Designing a nanobody against a Pedobacter helix-turn-helix domain

The surface this nanobody covers is a patch of helices and loops in the C-terminal half of a helix-turn-helix domain-containing protein from Pedobacter. All structures and changes in binding described here are computed predictions, not experimental observations.

Target sequence: MEISEIVTKADIKQLKEDIFEELRRNRFFGAKAPSKKEWLKSYEVCGLLSISKGTLSSYRRRGIVRYSKIGGLMYYKYEDIEALLLKK

Starting nanobody: QVQLQESGGGLVQAGGSLRLSCAASGSIRILVYMGWYRQAPGKQRELLASITINGNTNYADSVKDRFTISRDNAKNTVYLQINSLKPEDTAVYYCNSEELPIRDRPNIYWGQGTQVTVSS

Folding the sequences together gives this model.
Amino acid sequence: MEISEIVTKADIKQLKEDIFEELRRNRFFGAKAPSKKEWLKSYEVCGLLSISKGTLSSYRRRGIVRYSKIGGLMYYKYEDIEALLLKK
Amino acid sequence: QVQLQESGGGLVQAGGSLRLSCAASGSIRILVYMGWYRQAPGKQRELLASITINGNTNYADSVKDRFTISRDNAKNTVYLQINSLKPEDTAVYYCNSEELPIRDRPNIYWGQGTQVTVSS
Repeated sequence: MEISEIVTKADIKQLKEDIFEELRRNRFFGAKAPSKKEWLKSYEVCGLLSISKGTLSSYRRRGIVRYSKIGGLMYYKYEDIEALLLKK
Repeated sequence: QVQLQESGGGLVQAGGSLRLSCAASGSIRILVYMGWYRQAPGKQRELLASITINGNTNYADSVKDRFTISRDNAKNTVYLQINSLKPEDTAVYYCNSEELPIRDRPNIYWGQGTQVTVSS
């Protein structure tokens, strides 16, 4: 079961800026990244939850983690991942 | 470690109802999934119903119209309401749970089971 949302123009604009920011940082590692991201990539979610890519894939199929599929790639709202970590 | 304890089983006449409970205790991080299974003598253990931390449920076709799963996240407890019981529902009912992984410990836990016996 997949959970998806309507993607707005603002969401796309933010995603574009996140991609640009990632490209700039690719060559200059060490400095702390800007604090606020709206969208995460799979590898970032794996890091935040301390899980494997396989586990994340299972969580997507099972409805444990919310995601949006854009152009065949999986994106995750930061607040959705953060909320999961804060639930008990 | 997480411990699961089922309760609410017993003997009931056909057509009756029972409410099974499974409480999780111990050192719990986050339970992302809880489910109910059963195993009758000589049969394989089968999934009956599951519920995620987001409230998404899934049911086996054999029970979808008679069983209802729910959970109370604050109490780390999952429930299975089992209605219109038939003798073929006689089995040991098991709770399981999946915890968000923590290094160096299991993240899937099983209860000891509770017997449900349906007399005709």

Residues are numbered sequentially along each chain, not by an antibody scheme. Every mutation is in the nanobody, and each mutant is compared with the parent sequence, the best design up to that point.

1. Problem: The starting nanobody has no reliable pose, so its contacts are unknown. What happens on changing Tyr33 to Phe in CDR1 and Pro101 to Ile in CDR3? Solution: Predicted binding is reduced, and the starting sequence stays. The mutant's placement is also uncertain, so contacts cannot explain the result.

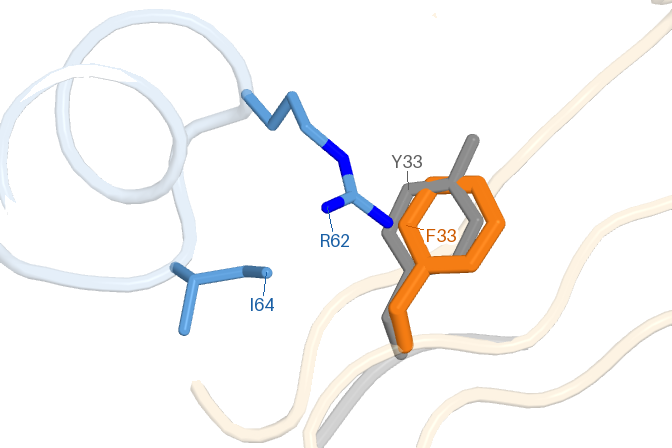
Tyr33 to Phe near target Arg62 and Ile64, with the old binder laid onto the new pose; old side chains are gray, new ones orange and target residues blue. Here and below, any dashes link polar atoms that lie close in one sampled model; the description keeps to bonds found in a majority of the models.

2. Problem: Asn54 in CDR2 likewise has no dependable contacts. What does Asn54 to Leu do? Solution: Predicted affinity increases, and this mutant becomes the parent sequence. A credible pose emerges, with Leu54 against target Ile64, Val65 and Arg66. Leucine probably suits this loop because it can bury itself against nonpolar side chains and the hydrocarbon stem of arginine.

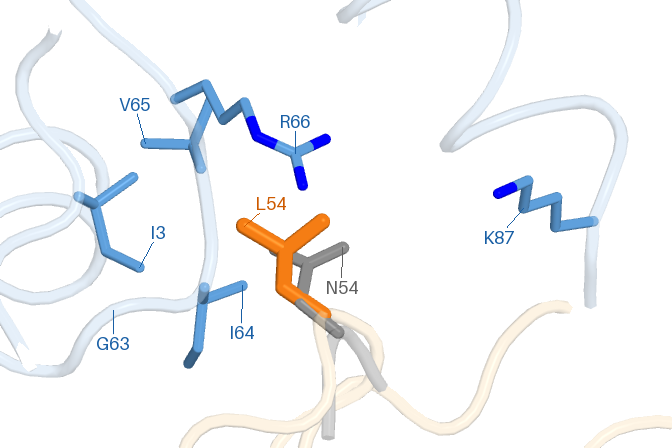
Asn54 to Leu beside target Gly63, Ile64, Val65 and Arg66.

3. Problem: Arg103 in CDR3 makes no lasting contact with the target. Does Arg103 to Gly matter? Solution: Predicted binding is essentially unchanged, so arginine stays. Glycine finds no stable contact either, suggesting that this side chain contributes little here.

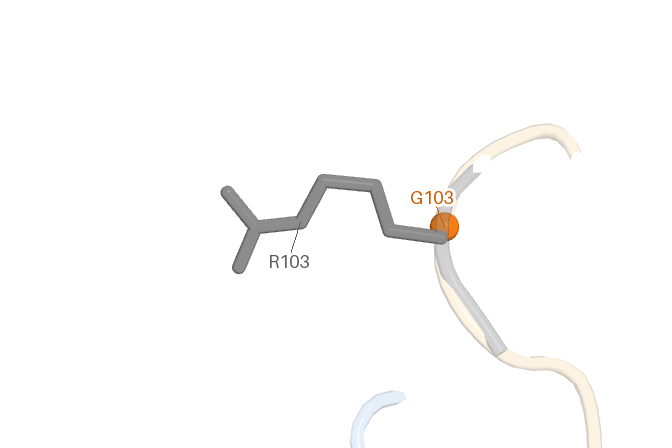
Arg103 to Gly, with no target residue close enough to draw.

4. Problem: Leu31 in CDR1 has no consistent partner, while Pro101 rests on target Ile51. How do Leu31 to Tyr and Pro101 to Phe fare together? Solution: Predicted affinity decreases sharply, and the pair is dropped. The nanobody can no longer be placed reliably. An aromatic ring may crowd the space beside target Ile51, though either mutation could be responsible.

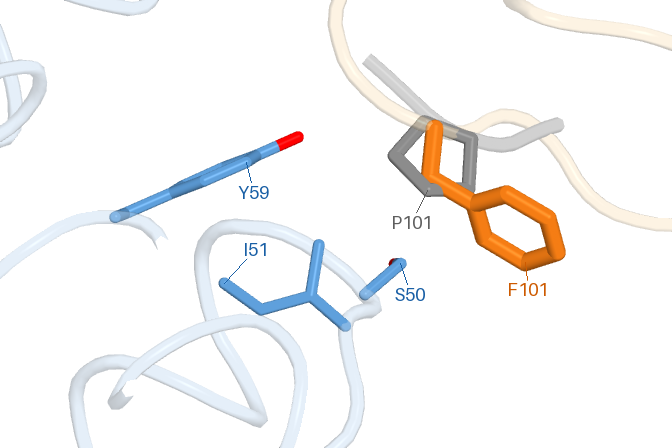
Pro101 to Phe near target Ser50, Ile51 and Tyr59.

5. Problem: Pro101 still lies against target Ile51. What about Pro101 to Ala alone? Solution: Predicted binding holds level, and the parent sequence is kept. Ala101 hydrogen-bonds through its backbone to target Tyr59, plausibly because alanine has the amide hydrogen that proline lacks. Nanobody Arg103 gains a backbone-to-backbone bond with target Ser50, and nanobody Asp104 bonds to target Ser52 and Thr55. These gains may only offset the loss of proline's packing and rigidity.

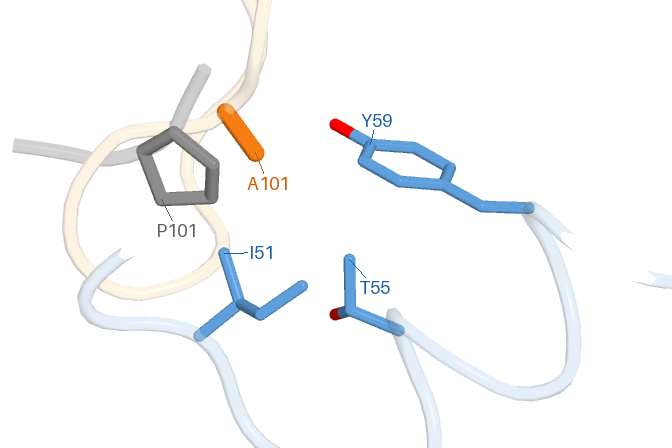
Pro101 to Ala near target Ile51, Thr55 and Tyr59.

6. Problem: Leu54 covers target Ile64, Val65 and Arg66, and Pro101 meets target Ile51. What follows from Leu54 to Met with Pro101 to Tyr? Solution: The pair is predicted to diminish binding greatly and is discarded. No trustworthy pose remains. This is another mutant with an aromatic residue at 101, which hints at crowding, but methionine's share is unknown.

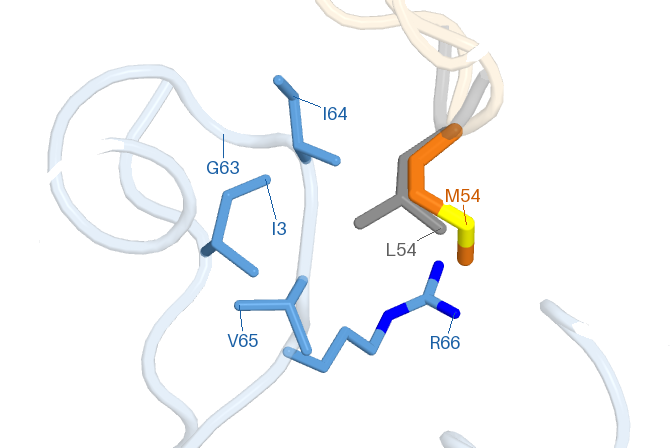
Leu54 to Met near target Ile64, Val65 and Arg66, with the mutant laid onto the earlier pose.

7. Problem: Leu31 lacks a regular contact, Tyr33 grazes target Arg62, and Leu100 in CDR3 sits against target Leu49 and Tyr59. What is the effect of Leu31 to Asp, Tyr33 to Leu and Leu100 to Tyr? Solution: Predicted binding is strongly reduced, and none is kept. The pose becomes uncertain. Tyrosine may fit poorly where Leu100 packed, although the three mutations cannot be separated.

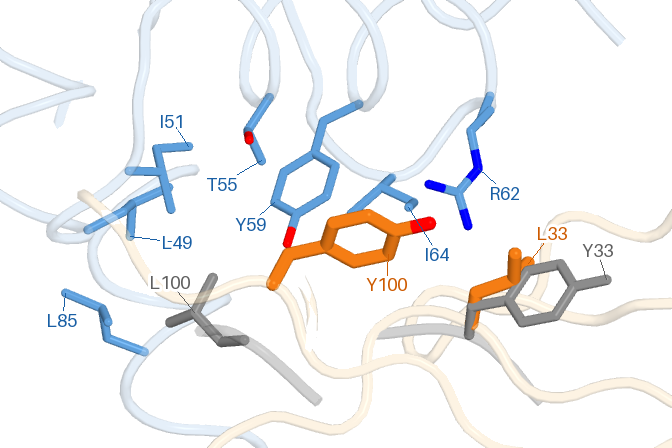
Leu100 to Tyr and Tyr33 to Leu near target Leu49, Tyr59 and Arg62, with the mutant laid onto the earlier pose.

8. Problem: In CDR1, Val32 leans on target Ile64 and Tyr33 brushes target Arg62. How does the design respond to Val32 to Ile and Tyr33 to His? Solution: Predicted affinity decreases, leaving the parent sequence in place. With no dependable pose, the contacts cannot show whether the larger residue at 32 or the altered ring at 33 is the cause.

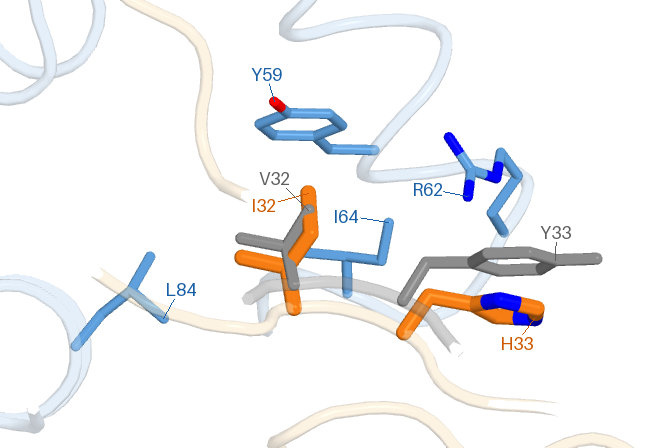
Val32 to Ile and Tyr33 to His near target Tyr59, Arg62 and Ile64.

9. Problem: Ile30 in CDR1 nestles against target Leu84 and Leu85. What does Ile30 to Arg bring? Solution: Predicted affinity is about the same, and the mutation is not adopted. Arg30 hydrogen-bonds to the backbone of target Ala83 and Leu86. Carbonyls at a helix end suit a positive side chain, which may compensate for the lost packing.

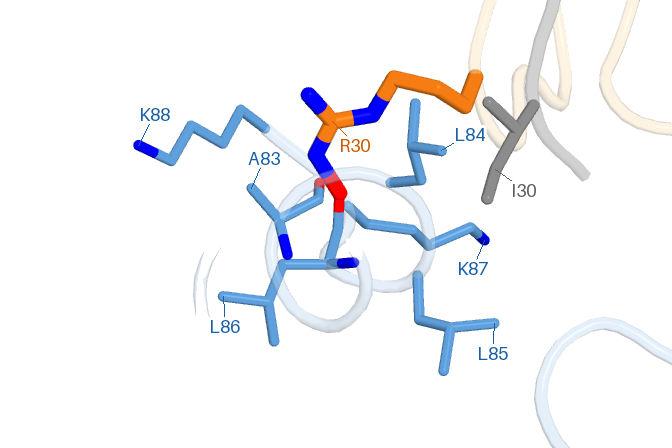
Ile30 to Arg near target Ala83, Leu84, Leu85 and Leu86.

10. Problem: Pro101 remains in contact with target Ile51. How does Pro101 to Val compare? Solution: Predicted binding is reduced, so proline stays. Val101 makes the same backbone bond to target Tyr59 that alanine did, so that bond alone is not enough. Branching may be awkward in limited space, which would also fit the mutants carrying Ile, Phe or Tyr here.

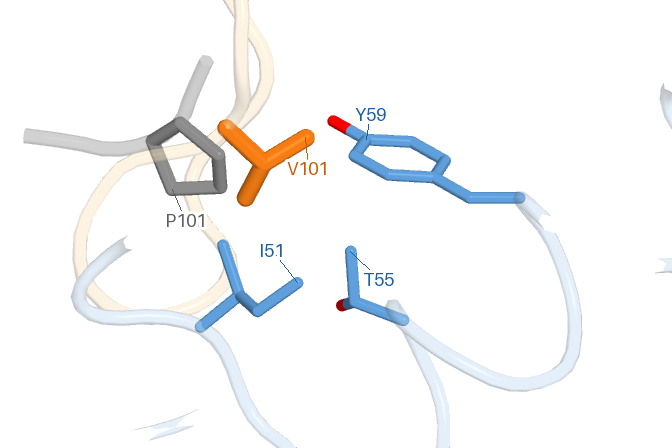
Pro101 to Val near target Ile51, Thr55 and Tyr59.

11. Problem: Ile30 contacts target Leu84 and Leu85, Tyr33 skims target Arg62, and Leu54 lies along target Ile64, Val65 and Arg66. What comes of Ile30 to Pro, Tyr33 to Val and Leu54 to Asn? Solution: Predicted binding is roughly unchanged, and the parent sequence stands. Pro30 packs against target Leu85, Val33 meets target Ile64, and Asn54 bonds to the backbone of target Gly63 and Ile64. Nanobody Arg29, Ile53 and Glu98 gain contacts with target Leu49, Lys87 and Tyr59 respectively, while nanobody Thr52 loses target Gly63. Gains and losses may cancel.

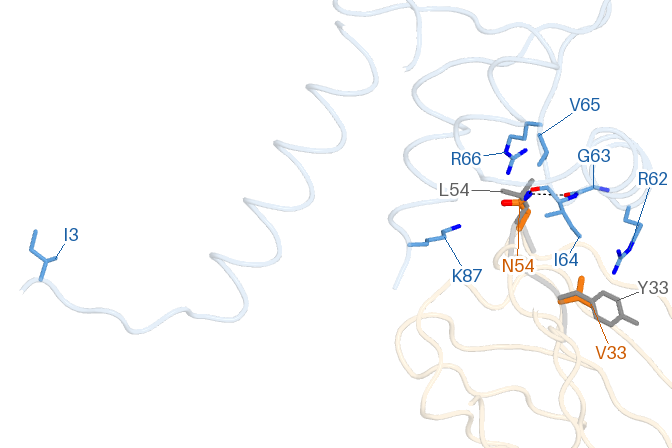
Leu54 to Asn and Tyr33 to Val near target Arg62, Gly63, Ile64 and Arg66.

12. Problem: Ile30 rests on target Leu84 and Leu85, while Leu31 has no settled partner. What do Ile30 to Gly and Leu31 to Ile do? Solution: They are predicted to boost binding, and both are carried forward. Gly30 only grazes target Lys87, and Ile31 makes no lasting contact. However, nanobody Arg29 now bonds to the backbone of target Leu49, and nanobody Ile53 packs against target Lys87. The benefit may be indirect, through a reseating of the loops.

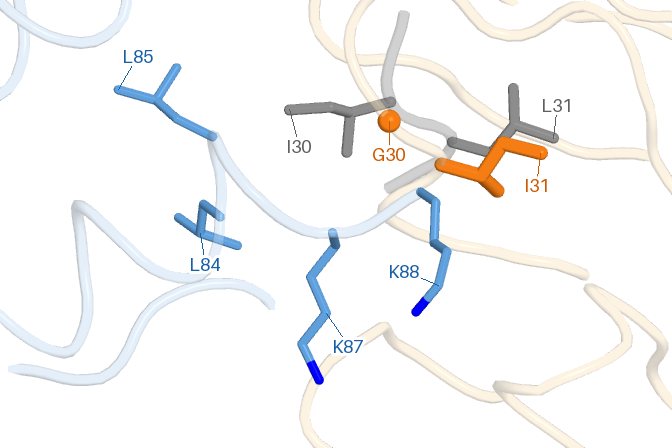
Ile30 to Gly and Leu31 to Ile near target Leu84, Leu85 and Lys87.

13. Problem: Gly30 just reaches target Lys87. What happens with Gly30 to Pro? Solution: Predicted binding is improved, giving a new parent sequence. Pro30 packs against target Leu85 and Lys87. Nanobody Glu98 gains a hydrogen bond to target Tyr59, and nanobody Leu100 takes over from Ile53 in contacting target Leu84. Proline probably supplies a compact nonpolar surface while stiffening CDR1.

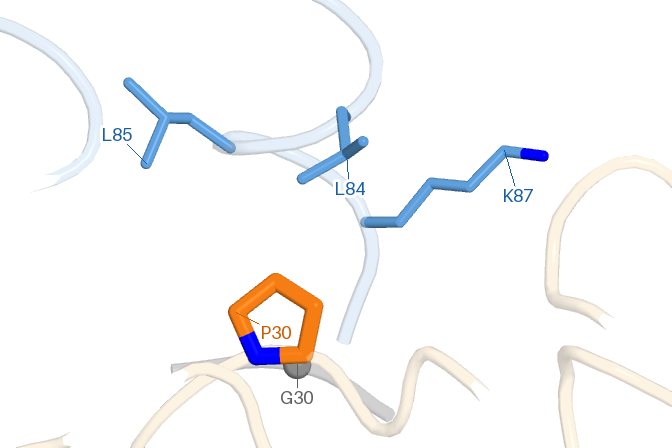
Gly30 to Pro near target Leu84, Leu85 and Lys87.

14. Problem: Leu54 still packs along target Ile64, Val65 and Arg66. What does Leu54 to Asn do by itself? Solution: Predicted affinity decreases steeply, and leucine is retained. Asn54 bonds to the backbone of target Gly63 and Ile64, but its packing is limited to Arg66. Nanobody Ile53 replaces Leu100 at target Leu84, and nanobody Pro101 meets target Tyr59. Hydrogen bonds appear a poor substitute for nonpolar burial here; in mutant 11, the accompanying mutations may have masked that cost.

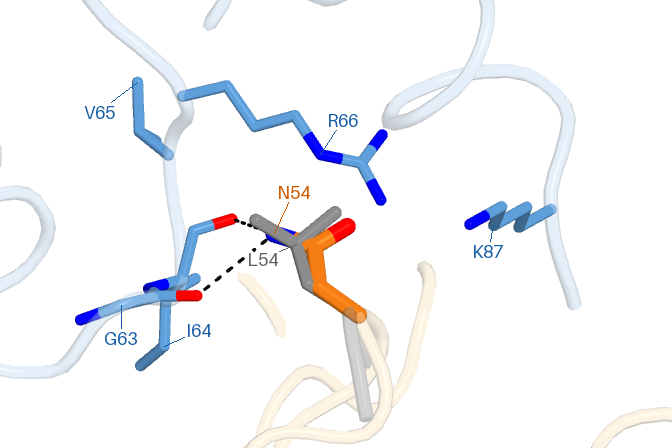
Leu54 to Asn beside target Gly63, Ile64, Val65 and Arg66.

15. Problem: In CDR3, Leu100 contacts target Tyr59 and Leu84, Pro101 contacts target Ile51, and Pro106 has no regular partner. How do Leu100 to Met, Pro101 to Ala and Pro106 to Ala fare? Solution: Predicted affinity increases, and all three join the parent sequence. Met100 spans target Leu49, Tyr59 and Leu84, Ala101 bonds through its backbone to target Tyr59, and Ala106 stays uninvolved. Nanobody Arg103 pairs its backbone with those of target Ser50 and Ser52, Ile53 regains target Leu84, and Glu98 loses its bond to target Tyr59. Flexible methionine and a freer loop may fit together better, but no single mutation can be credited.

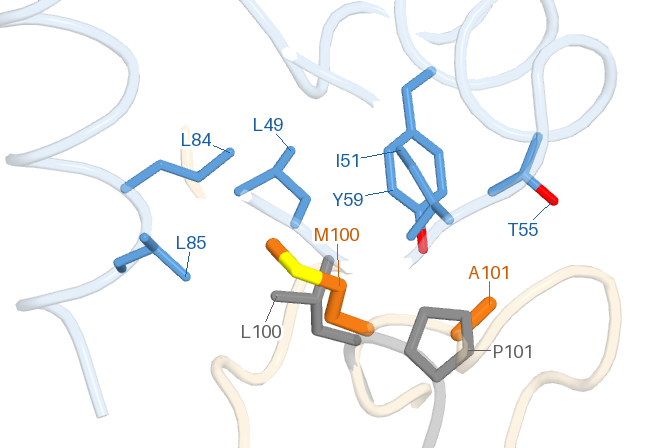
Leu100 to Met and Pro101 to Ala near target Leu49, Ile51, Tyr59 and Leu84.

16. Problem: Asn56 in CDR2 lightly brushes target Gly63. Does Asn56 to Thr make a difference? Solution: Predicted binding is much as before, so asparagine stays. Thr56 hydrogen-bonds to the backbone of target Gly63, but such a bond may do little more than replace one with water.

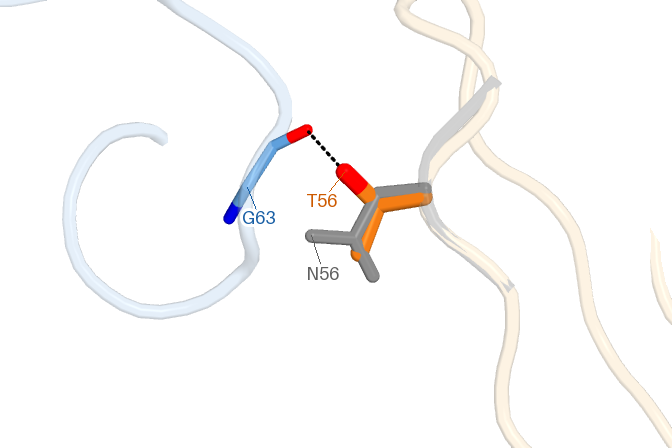
Asn56 to Thr near target Gly63, with the old binder laid onto the new pose.

17. Problem: Ile31 now makes glancing contact with target Lys87. What about Ile31 to Leu? Solution: Predicted affinity is effectively unchanged, and isoleucine is kept. Leu31 has no stable contact, while nanobody Ile53 gains a backbone bond to target Lys87. This indifference suggests that position 30 mattered more in mutant 12, though the background has since changed.

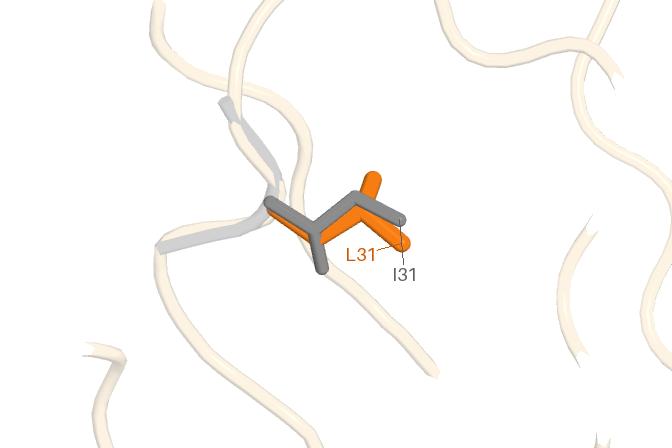
Ile31 to Leu, with no target residue close enough to draw.

The best design is mutant 15, with a confidently modelled interface and predicted binding far above that of the start. Overall, it carries Ile30 to Pro, Leu31 to Ile, Asn54 to Leu, Leu100 to Met, Pro101 to Ala and Pro106 to Ala.

Final nanobody: QVQLQESGGGLVQAGGSLRLSCAASGSIRPIVYMGWYRQAPGKQRELLASITILGNTNYADSVKDRFTISRDNAKNTVYLQINSLKPEDTAVYYCNSEEMAIRDRANIYWGQGTQVTVSS

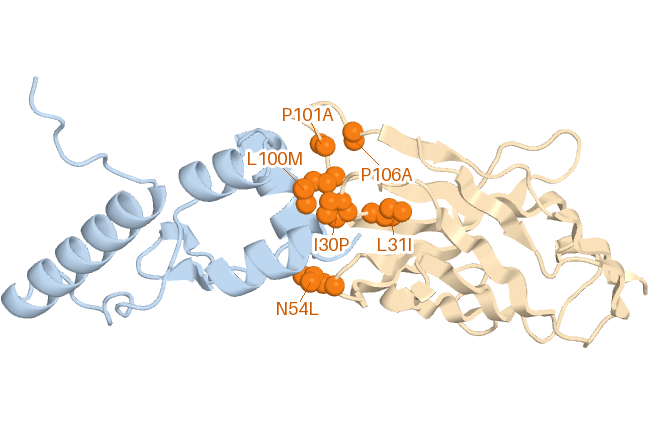
The final complex, with the target pale blue, the nanobody pale orange and side chains that differ from the start as orange spheres.

For this target, the predictions favor nonpolar packing bordered by backbone hydrogen bonds. The clearest preferences are leucine at nanobody position 54, against target Ile64, Val65 and Arg66, and compact proline at 30, against target Leu85 and Lys87. Position 100 suits a flexible hydrophobic side chain reaching target Leu49, Tyr59 and Leu84, and 101 suits a small residue such as alanine. Nanobody Val32 adds packing on target Tyr59 and Ile64, as Ile53 does on target Leu84 and Lys87.

Around this core, nanobody Arg29, Thr52 and framework Asn76 bond to the backbone of target Leu49, Gly63 and Lys88 respectively. Nanobody Glu98 forms a salt bridge with target Arg62, while the backbone of nanobody Arg103 engages target Ser50, Ser52 and Thr55, and nanobody Asp104 bonds to target Ser52.

The predictions argue against asparagine at 54 and valine at 101. Aromatic residues at 100 or 101 also look risky, although they appear only alongside other mutations. An added hydrogen bond is no assurance of better predicted binding, especially when it costs nonpolar packing.